User: The target is 1-deoxy-D-xylulose 5-phosphate reductoisomerase from Pseudomonadota.

Target sequence: MKQLTILGSTGSIGCSTLDVVRHNPDSFSITALVAGKNVDRMVEQCLEFSPRYAVMDDAHSAELLRAKTARAG

Starting minibinder: GPEDFDDVAIIVEEDENGKLTVTVKGKGEDAKTLARKNLKAILLNFLPLSKPSKAEAKKEARRILRAMVKAGLISEDELPQ

The predicted pose of the binder on its target:
């Protein structure tokens, strides 16, 4: 099994790469997903692929991601 | 598009022996720009989603960034000490 980190994960090429991962779950796992601005798509990718780490381009987007992926009280 | 770099992705692959390989998909001219733009974010915002260990997150982030240096996407002097 190969572990992947993908920069540009929410863009067209990143989504196509994740489509390959989706169809080959015994071959790949995701260590990290890195994106710029698309917090909503990043949240969806985190829920689907369970990466160990997620990275947004700026602190505001990172805080939104953290809030949206944290356990809700 | 909705992302600055819709036409490029950088994939860092780790094999069973811990060896990192960097592959660029799409428009290679934008790969250096994508890597540089994400450099600070990787160092500062590597968010552990399942188990919070900032020390482990920092080590992994540095491993990824060093692999990108080796691949020529960023230069060594752009890494903080």
């Amino acid at each position: 099994m190969k572990q992947l980190t993908i920069l540009g994960s929410t863009g067209s090429i990143g989504c196509s790469t994740l489509d390959v991962v989706r169809h080959n779950p015994d071959s790949f796992s995701i260590t990290a997903l890195v994106a710029g601005k698309n917090v909503d798509r990043m949240v969806e990718q985190c829920l689907e692929f369970s990466p160990r780490y997620a990275v947004m381009d700026d602190a505001h987007s990172a805080e939104l991601l953290r809030a949206k992926t944290a356990r809700a009280g | 598009g909705p992302e600055d770099f819709d036409d490029v992705a950088i994939i860092v692959e780790e094999d069973e022996n811990g060896k990192l390989t960097v592959t660029v998909k799409g428009k290679g001219e934008d790969a250096k720009t994508l890597a540089r733009k994400n450099l600070k974010a990787i160092l500062l915002n590597f968010l552990p989603l399942s188990k919070p260990s900032k020390a482990e997150a920092k080590k992994e982030a540095r491993r990824i960034l060093r692999a990108m240096v080796k691949a020529g996407l960023i230069s060594e002097d752009e890494l903080p000490q």

Expert: Every structure here, and every gain, loss or lack of change, is computed rather than measured.

User: What happens with Val12Leu and Ala41Lys in the binder?

Expert: Val12, in the first strand, makes a backbone hydrogen bond with target Thr5, while Ala41, in the first helix, touches target Asp57. Predicted binding is about the same, so the starting design stays. Leu12 adds packing against Thr5 and Lys41 forms a salt bridge with Asp57, with no evident net benefit.

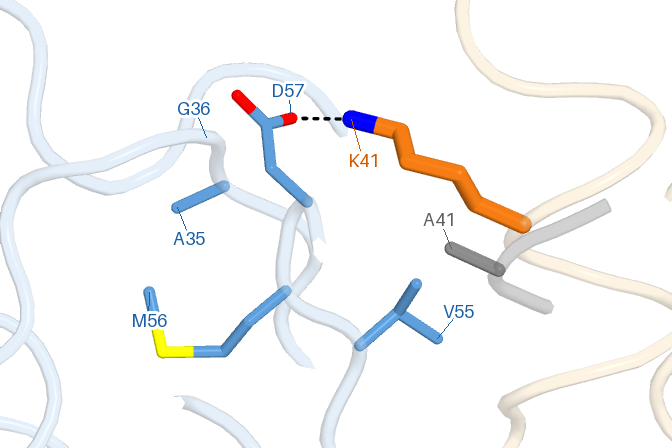
Ala41Lys near target Met56 and Asp57, with the old side chain gray, the new one orange and target residues blue. In every panel, a dashed line is a polar contact in that particular model; only those that persist from model to model count as bonds in the text.

User: What about Ile10Val with Asn45Trp?

Expert: Strand residue Ile10 meets target Leu7 through backbone and side chain, and loop residue Asn45 grazes target Ala54 to Met56. The modelled interaction hardly changes, and neither replacement is kept. Val10 preserves the Leu7 contacts. Trp45 reaches target Tyr53 and Val55, but binder Phe46 and Leu49 lose some packing, perhaps cancelling the gain.

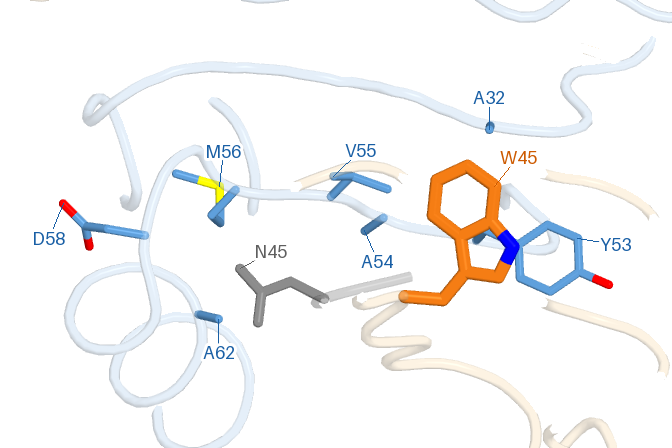
Asn45Trp beside target Tyr53 and Val55.

User: And Glu3Arg with Ala57Leu?

Expert: Glu3, in the opening loop, brushes target Lys37 and Asn38, and Ala57, in the second helix, rests against target Tyr53. This version is predicted to bind worse and is dropped. Arg3 finds no steady partner. Leu57 still meets Tyr53, but binder Leu49 no longer does, suggesting crowding around that ring.

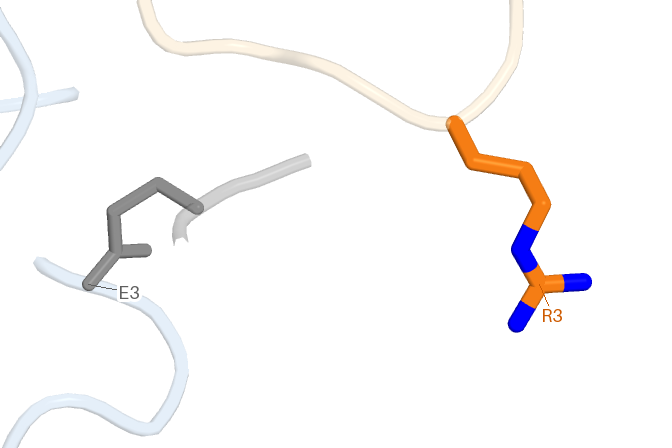
Glu3Arg, with the old binder overlaid on the new pose and no target residue close enough to draw.

User: How do Ile10Trp and Glu14Phe fare?

Expert: Ile10 lies against target Leu7, and Glu14 pairs its backbone with target Gln3. Predicted binding is weaker, so both are discarded. The backbone bonds survive and Trp10 touches Leu7, but binder Leu34 and Met68 lose hold of it. The large ring may disrupt this hydrophobic cluster.

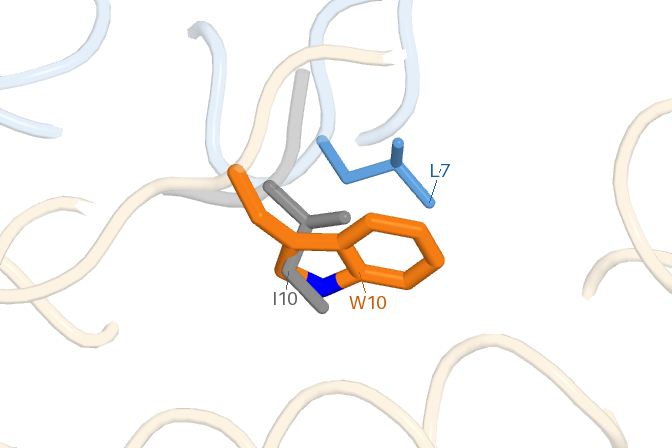
Ile10Trp next to target Leu7.

User: What if the step is Ile10Lys with Leu34Asn?

Expert: Ile10 and the first helix's Leu34 both touch target Leu7. The modelled interaction gets weaker, and the starting design stands. Lys10 retains its contacts, but Asn34 has no steady one, and binder Asp6 lets go of target Ser12. Polar side chains probably make poor surroundings for a leucine.

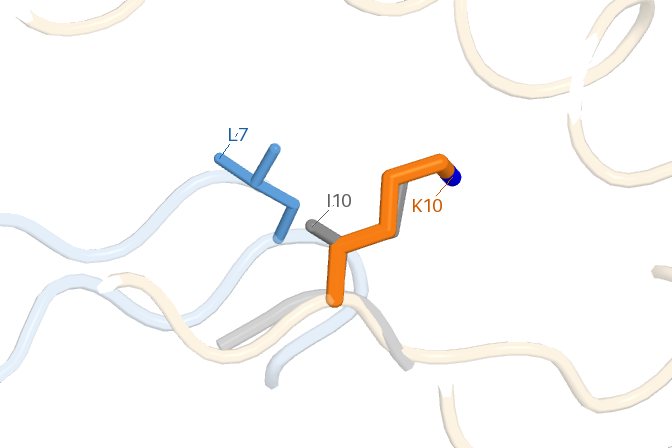
Ile10Lys next to target Leu7.

User: What do Val8Met and Ala9Met do?

Expert: Val8, just before the first strand, skims target Leu7, Gly8 and Ile13, while Ala9 sits against Ile13. The pair is predicted to bind worse and is set aside. Met8 only grazes Ile13. Met9 spreads over target Ile6, Ile13, Gly14 and Thr17, while binder Ile11 loses Thr17, so the added bulk may displace a neighbor.

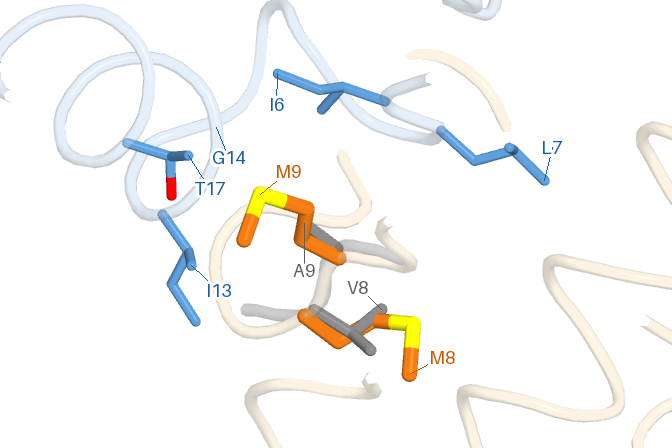
Val8Met and Ala9Met among target Ile6, Leu7, Ile13, Gly14 and Thr17.

User: How about Glu14Lys and Asn45Phe?

Expert: Glu14 bonds to the backbone of target Gln3, and Asn45 lightly touches target Ala54 to Met56. Predicted binding stays level, so neither carries forward. Lys14 adds packing against Gln3, and Phe45 reaches target Asp58, Ala59 and Ala62. Again, an aromatic ring at 45 adds contacts without a clear payoff.

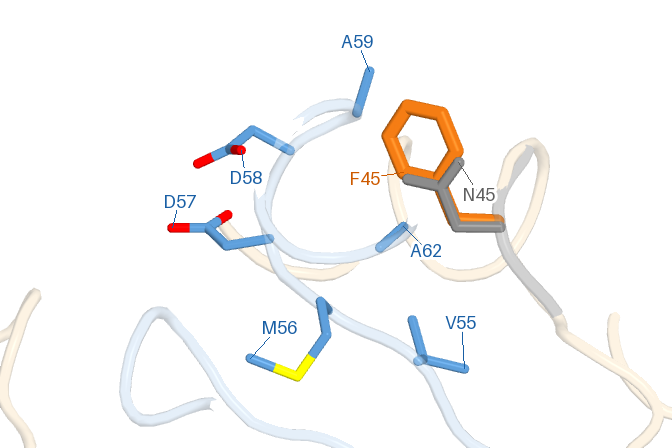
Asn45Phe near target Asp58, Ala59 and Ala62.

User: And Ile10Phe together with Ala57Ile?

Expert: Ile10 contacts target Leu7, and Ala57 contacts target Tyr53. The modelled interaction gets much weaker, and the pair is rejected. Phe10 stays on Leu7, but binder Leu34 loses it, binder Asn38 loses target Val34, and Ile57 scarcely reaches Tyr53. Both sites may be short of room, though their effects cannot be separated.

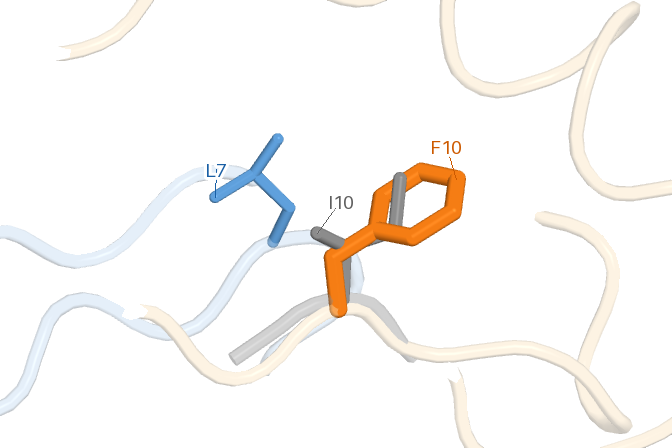
Ile10Phe next to target Leu7.

User: What comes of Lys25Val and Lys37Ser?

Expert: Lys25, in the second strand, brushes target Ile13 and Thr17, and binder Lys37, in the first helix, leans on target Asp57. There is little change in predicted binding, leaving the start as the best design so far. Val25 settles against Ile13 while Ser37 almost loses Asp57, possibly an even trade.

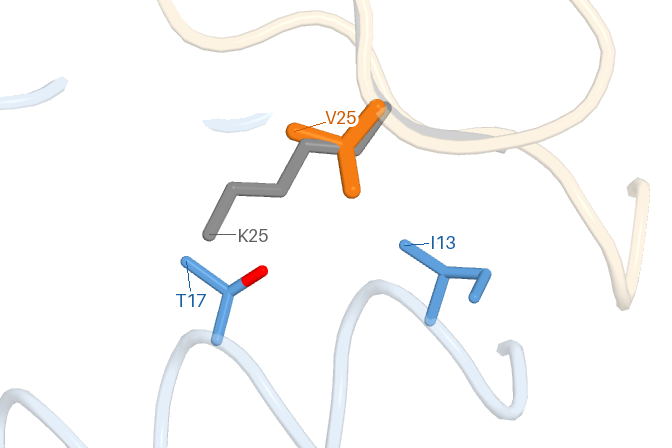
Lys25Val beside target Ile13 and Thr17.

User: What about Leu47Ile with Pro52Glu?

Expert: Both lie in the loop between the binder's helices. Leu47 bonds to the backbone of target Ala54 and touches target Leu65 and Arg66, while Pro52 has no steady contact. Predicted binding is much stronger, making this the best design so far. Ile47 keeps the backbone bond and shifts onto target Ala62. Glu52 lies against target Arg52 and Tyr53, forming a salt bridge with the arginine. Binder Ile42 also gains target Val55, and binder Asn45 bonds to the backbone of target Met56. The loop may be seated better overall, but neither replacement can take sole credit.

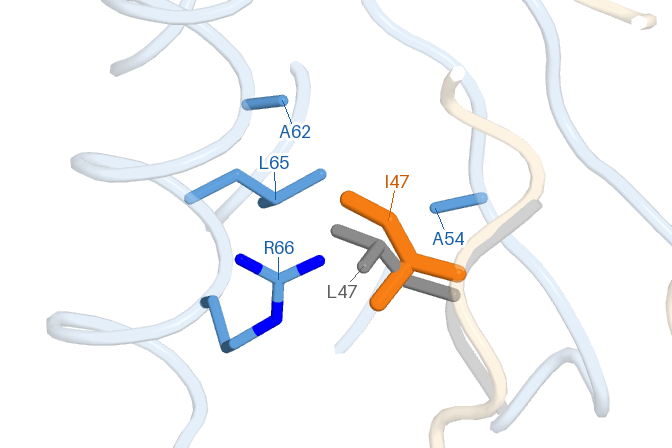
Leu47Ile among target Ala54, Ala62, Leu65 and Arg66.

User: Building on that, what do Asp4Gln and Ala9Ser do?

Expert: Loop residue Asp4 hydrogen-bonds to the backbone of target Lys37, and Ala9 touches target Ile13. The design is predicted to bind about as well, so neither is adopted. Gln4 loses its bond, while Ser9 keeps Ile13 and bonds to the backbone of target Leu7. A small polar residue seems to fit at 9.

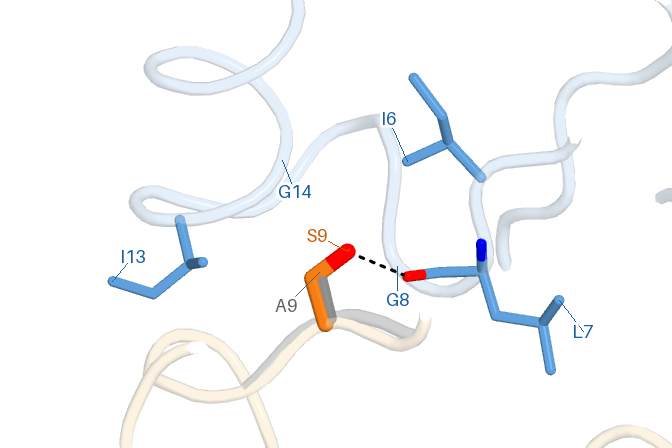
Ala9Ser near target Leu7 and Ile13.

User: And Ala9Phe with Leu49Tyr?

Expert: Ala9 meets target Ile13. Loop residue Leu49 nestles against target Cys46, Tyr53 and Ala54 and pairs its backbone with target Arg52. Predicted binding is far weaker, and both are dropped. Phe9 adds target Ile6 and Thr17, and Tyr49 hydrogen-bonds to target Thr69, but binder Asp6 loses its backbone bonds to target Ser12 and Ile13. As with methionine, bulk at 9 may dislodge neighbors, although Tyr49 could contribute.

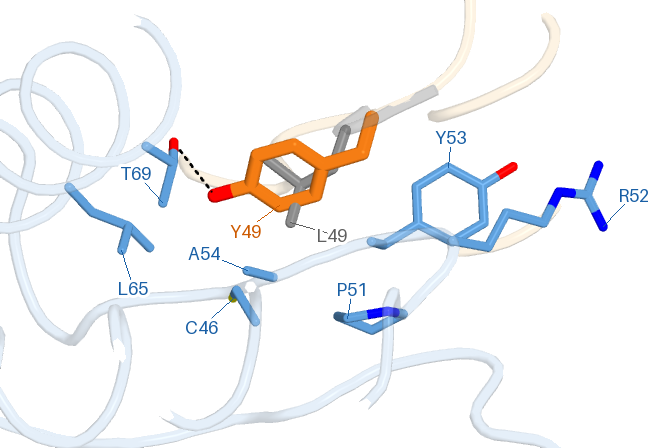
Leu49Tyr among target Cys46, Arg52, Tyr53, Ala54 and Thr69.

User: How does a step with Phe46Leu and Glu52Met turn out?

Expert: Loop residue Phe46 covers target Ala32, Tyr53 and Val55, and Glu52 has its salt bridge to target Arg52. The modelled interaction is essentially unchanged, and the pair is not kept. Leu46 retains Tyr53 and Val55, and Met52 still lies against Arg52 and Tyr53. That salt bridge may be dispensable, though a new one between binder Lys37 and target Asp57 could be compensating.

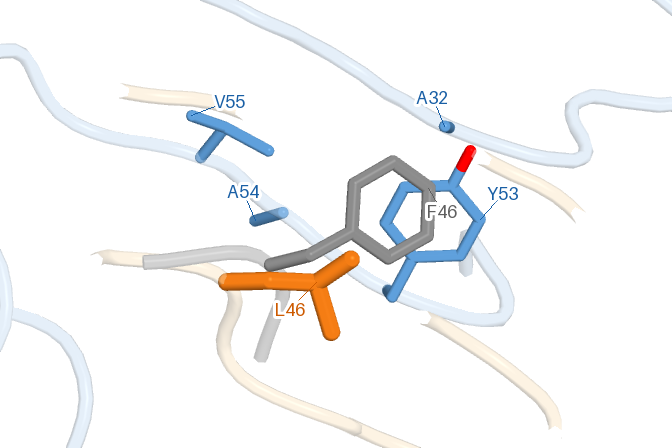
Phe46Leu near target Ala32, Tyr53 and Val55.

User: What happens with Ile10Tyr and Ile47Gln?

Expert: Ile10 rests on target Leu7, and Ile47 on target Ala62. This variant is predicted to bind much worse, so both isoleucines stay. Gln47 hydrogen-bonds to target Arg66 and the Ala62 backbone. Tyr10 keeps Leu7, but binder Leu34 loses it, as with the other rings at 10, and binder Asp6 loosens from target Ser12. Crowding is plausible, as is a cost from losing nonpolar packing at 47.

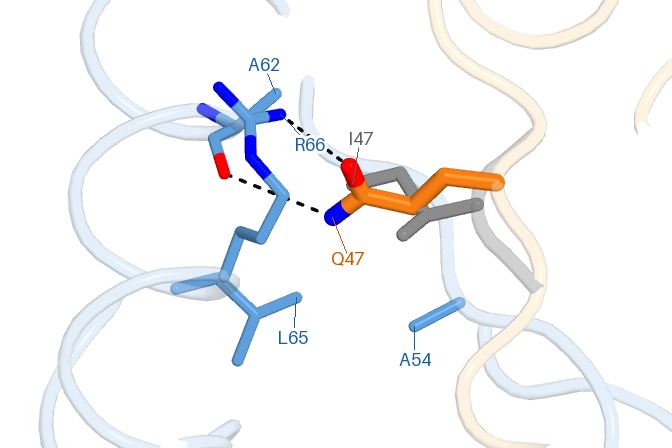
Ile47Gln near target Ala54, Ala62 and Arg66.

User: What about Lys37His and Phe46Met?

Expert: In the best design so far, binder Lys37 only grazes target Asp57, and Phe46 touches target Ala32, Tyr53 and Val55. The modelled interaction gets stronger, and both replacements carry forward. His37 sits against Asp57 and hydrogen-bonds to it, Met46 holds Tyr53 and Val55, and binder Ile42 gains target Val34. Histidine may offer the carboxylate a better-placed donor, and flexible methionine may ease packing, but their shares are unknown.

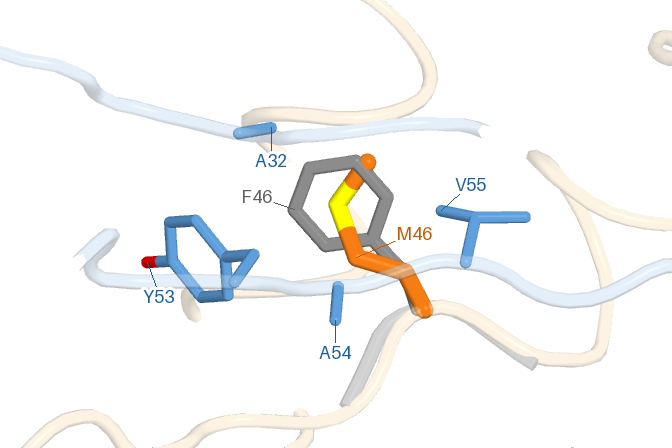
Phe46Met near target Ala32, Tyr53 and Val55.

User: And Glu3Asp with Asp4Asn?

Expert: Glu3 now touches target Lys37, and Asp4 skims target Thr10, Gly11 and Asn38. Predicted binding is much the same, so neither is retained. Asp3 and Asn4 have no steady target contacts, suggesting that the old ones add little.

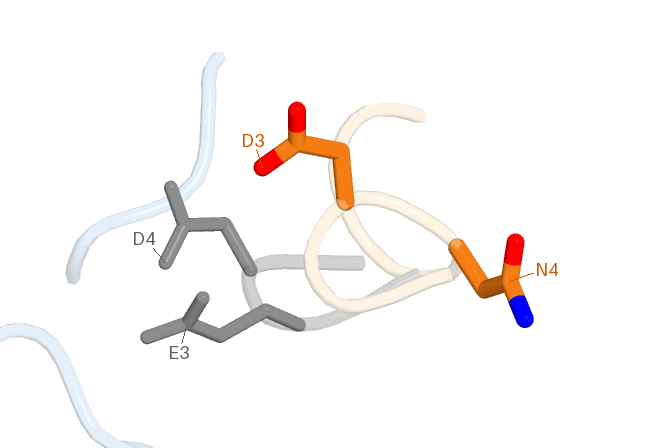
Glu3Asp and Asp4Asn, with the old binder overlaid on the new pose and no target residue close enough to draw.

User: Which design is best overall?

Expert: It carries Lys37His, Phe46Met, Leu47Ile and Pro52Glu, and is predicted to bind far better than the start, with a confidently modelled interface.

Final sequence: GPEDFDDVAIIVEEDENGKLTVTVKGKGEDAKTLARHNLKAILLNMIPLSKESKAEAKKEARRILRAMVKAGLISEDELPQ

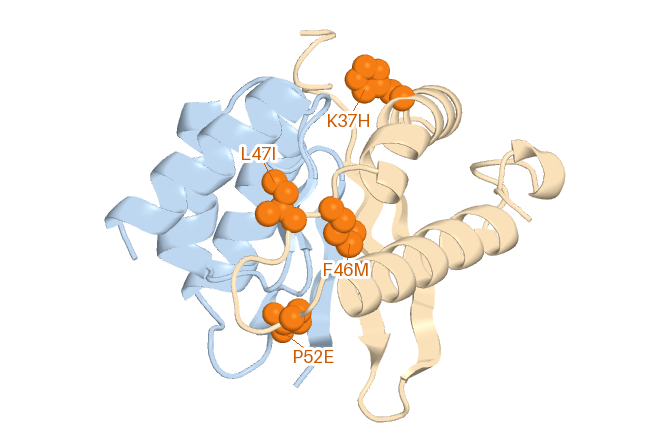
The final complex, with the target pale blue, the binder pale orange and side chains that differ from the start as orange spheres.

User: What does this target want from a binder?

Expert: The predictions favor a strand whose positions 10, 12 and 14 pair with the backbone of target Leu7, Thr5 and Gln3. Alongside, binder Asp6 holds target Ser12 and Ile13, and binder Glu13 forms a salt bridge with target Lys2. Target Leu7 appears to want moderately sized hydrophobic neighbors: isoleucine or valine at binder position 10, with Leu34, Ile42 and Met68.

They also favor a loop that follows target Arg52 to Val55, with nonpolar side chains at binder positions 46, 47 and 49, backbone bonds from 47 and 49, and a long side chain such as glutamate at 52. Histidine at binder position 37, facing target Asp57, is favored together with Met46.

The choices to avoid appear to be aromatics or lysine at binder position 10, bulk at 9 or 57, and polar residues at 34 or 47, though each comes from a paired replacement. Extra contacts tend to bring no predicted gain when existing ones are lost in exchange.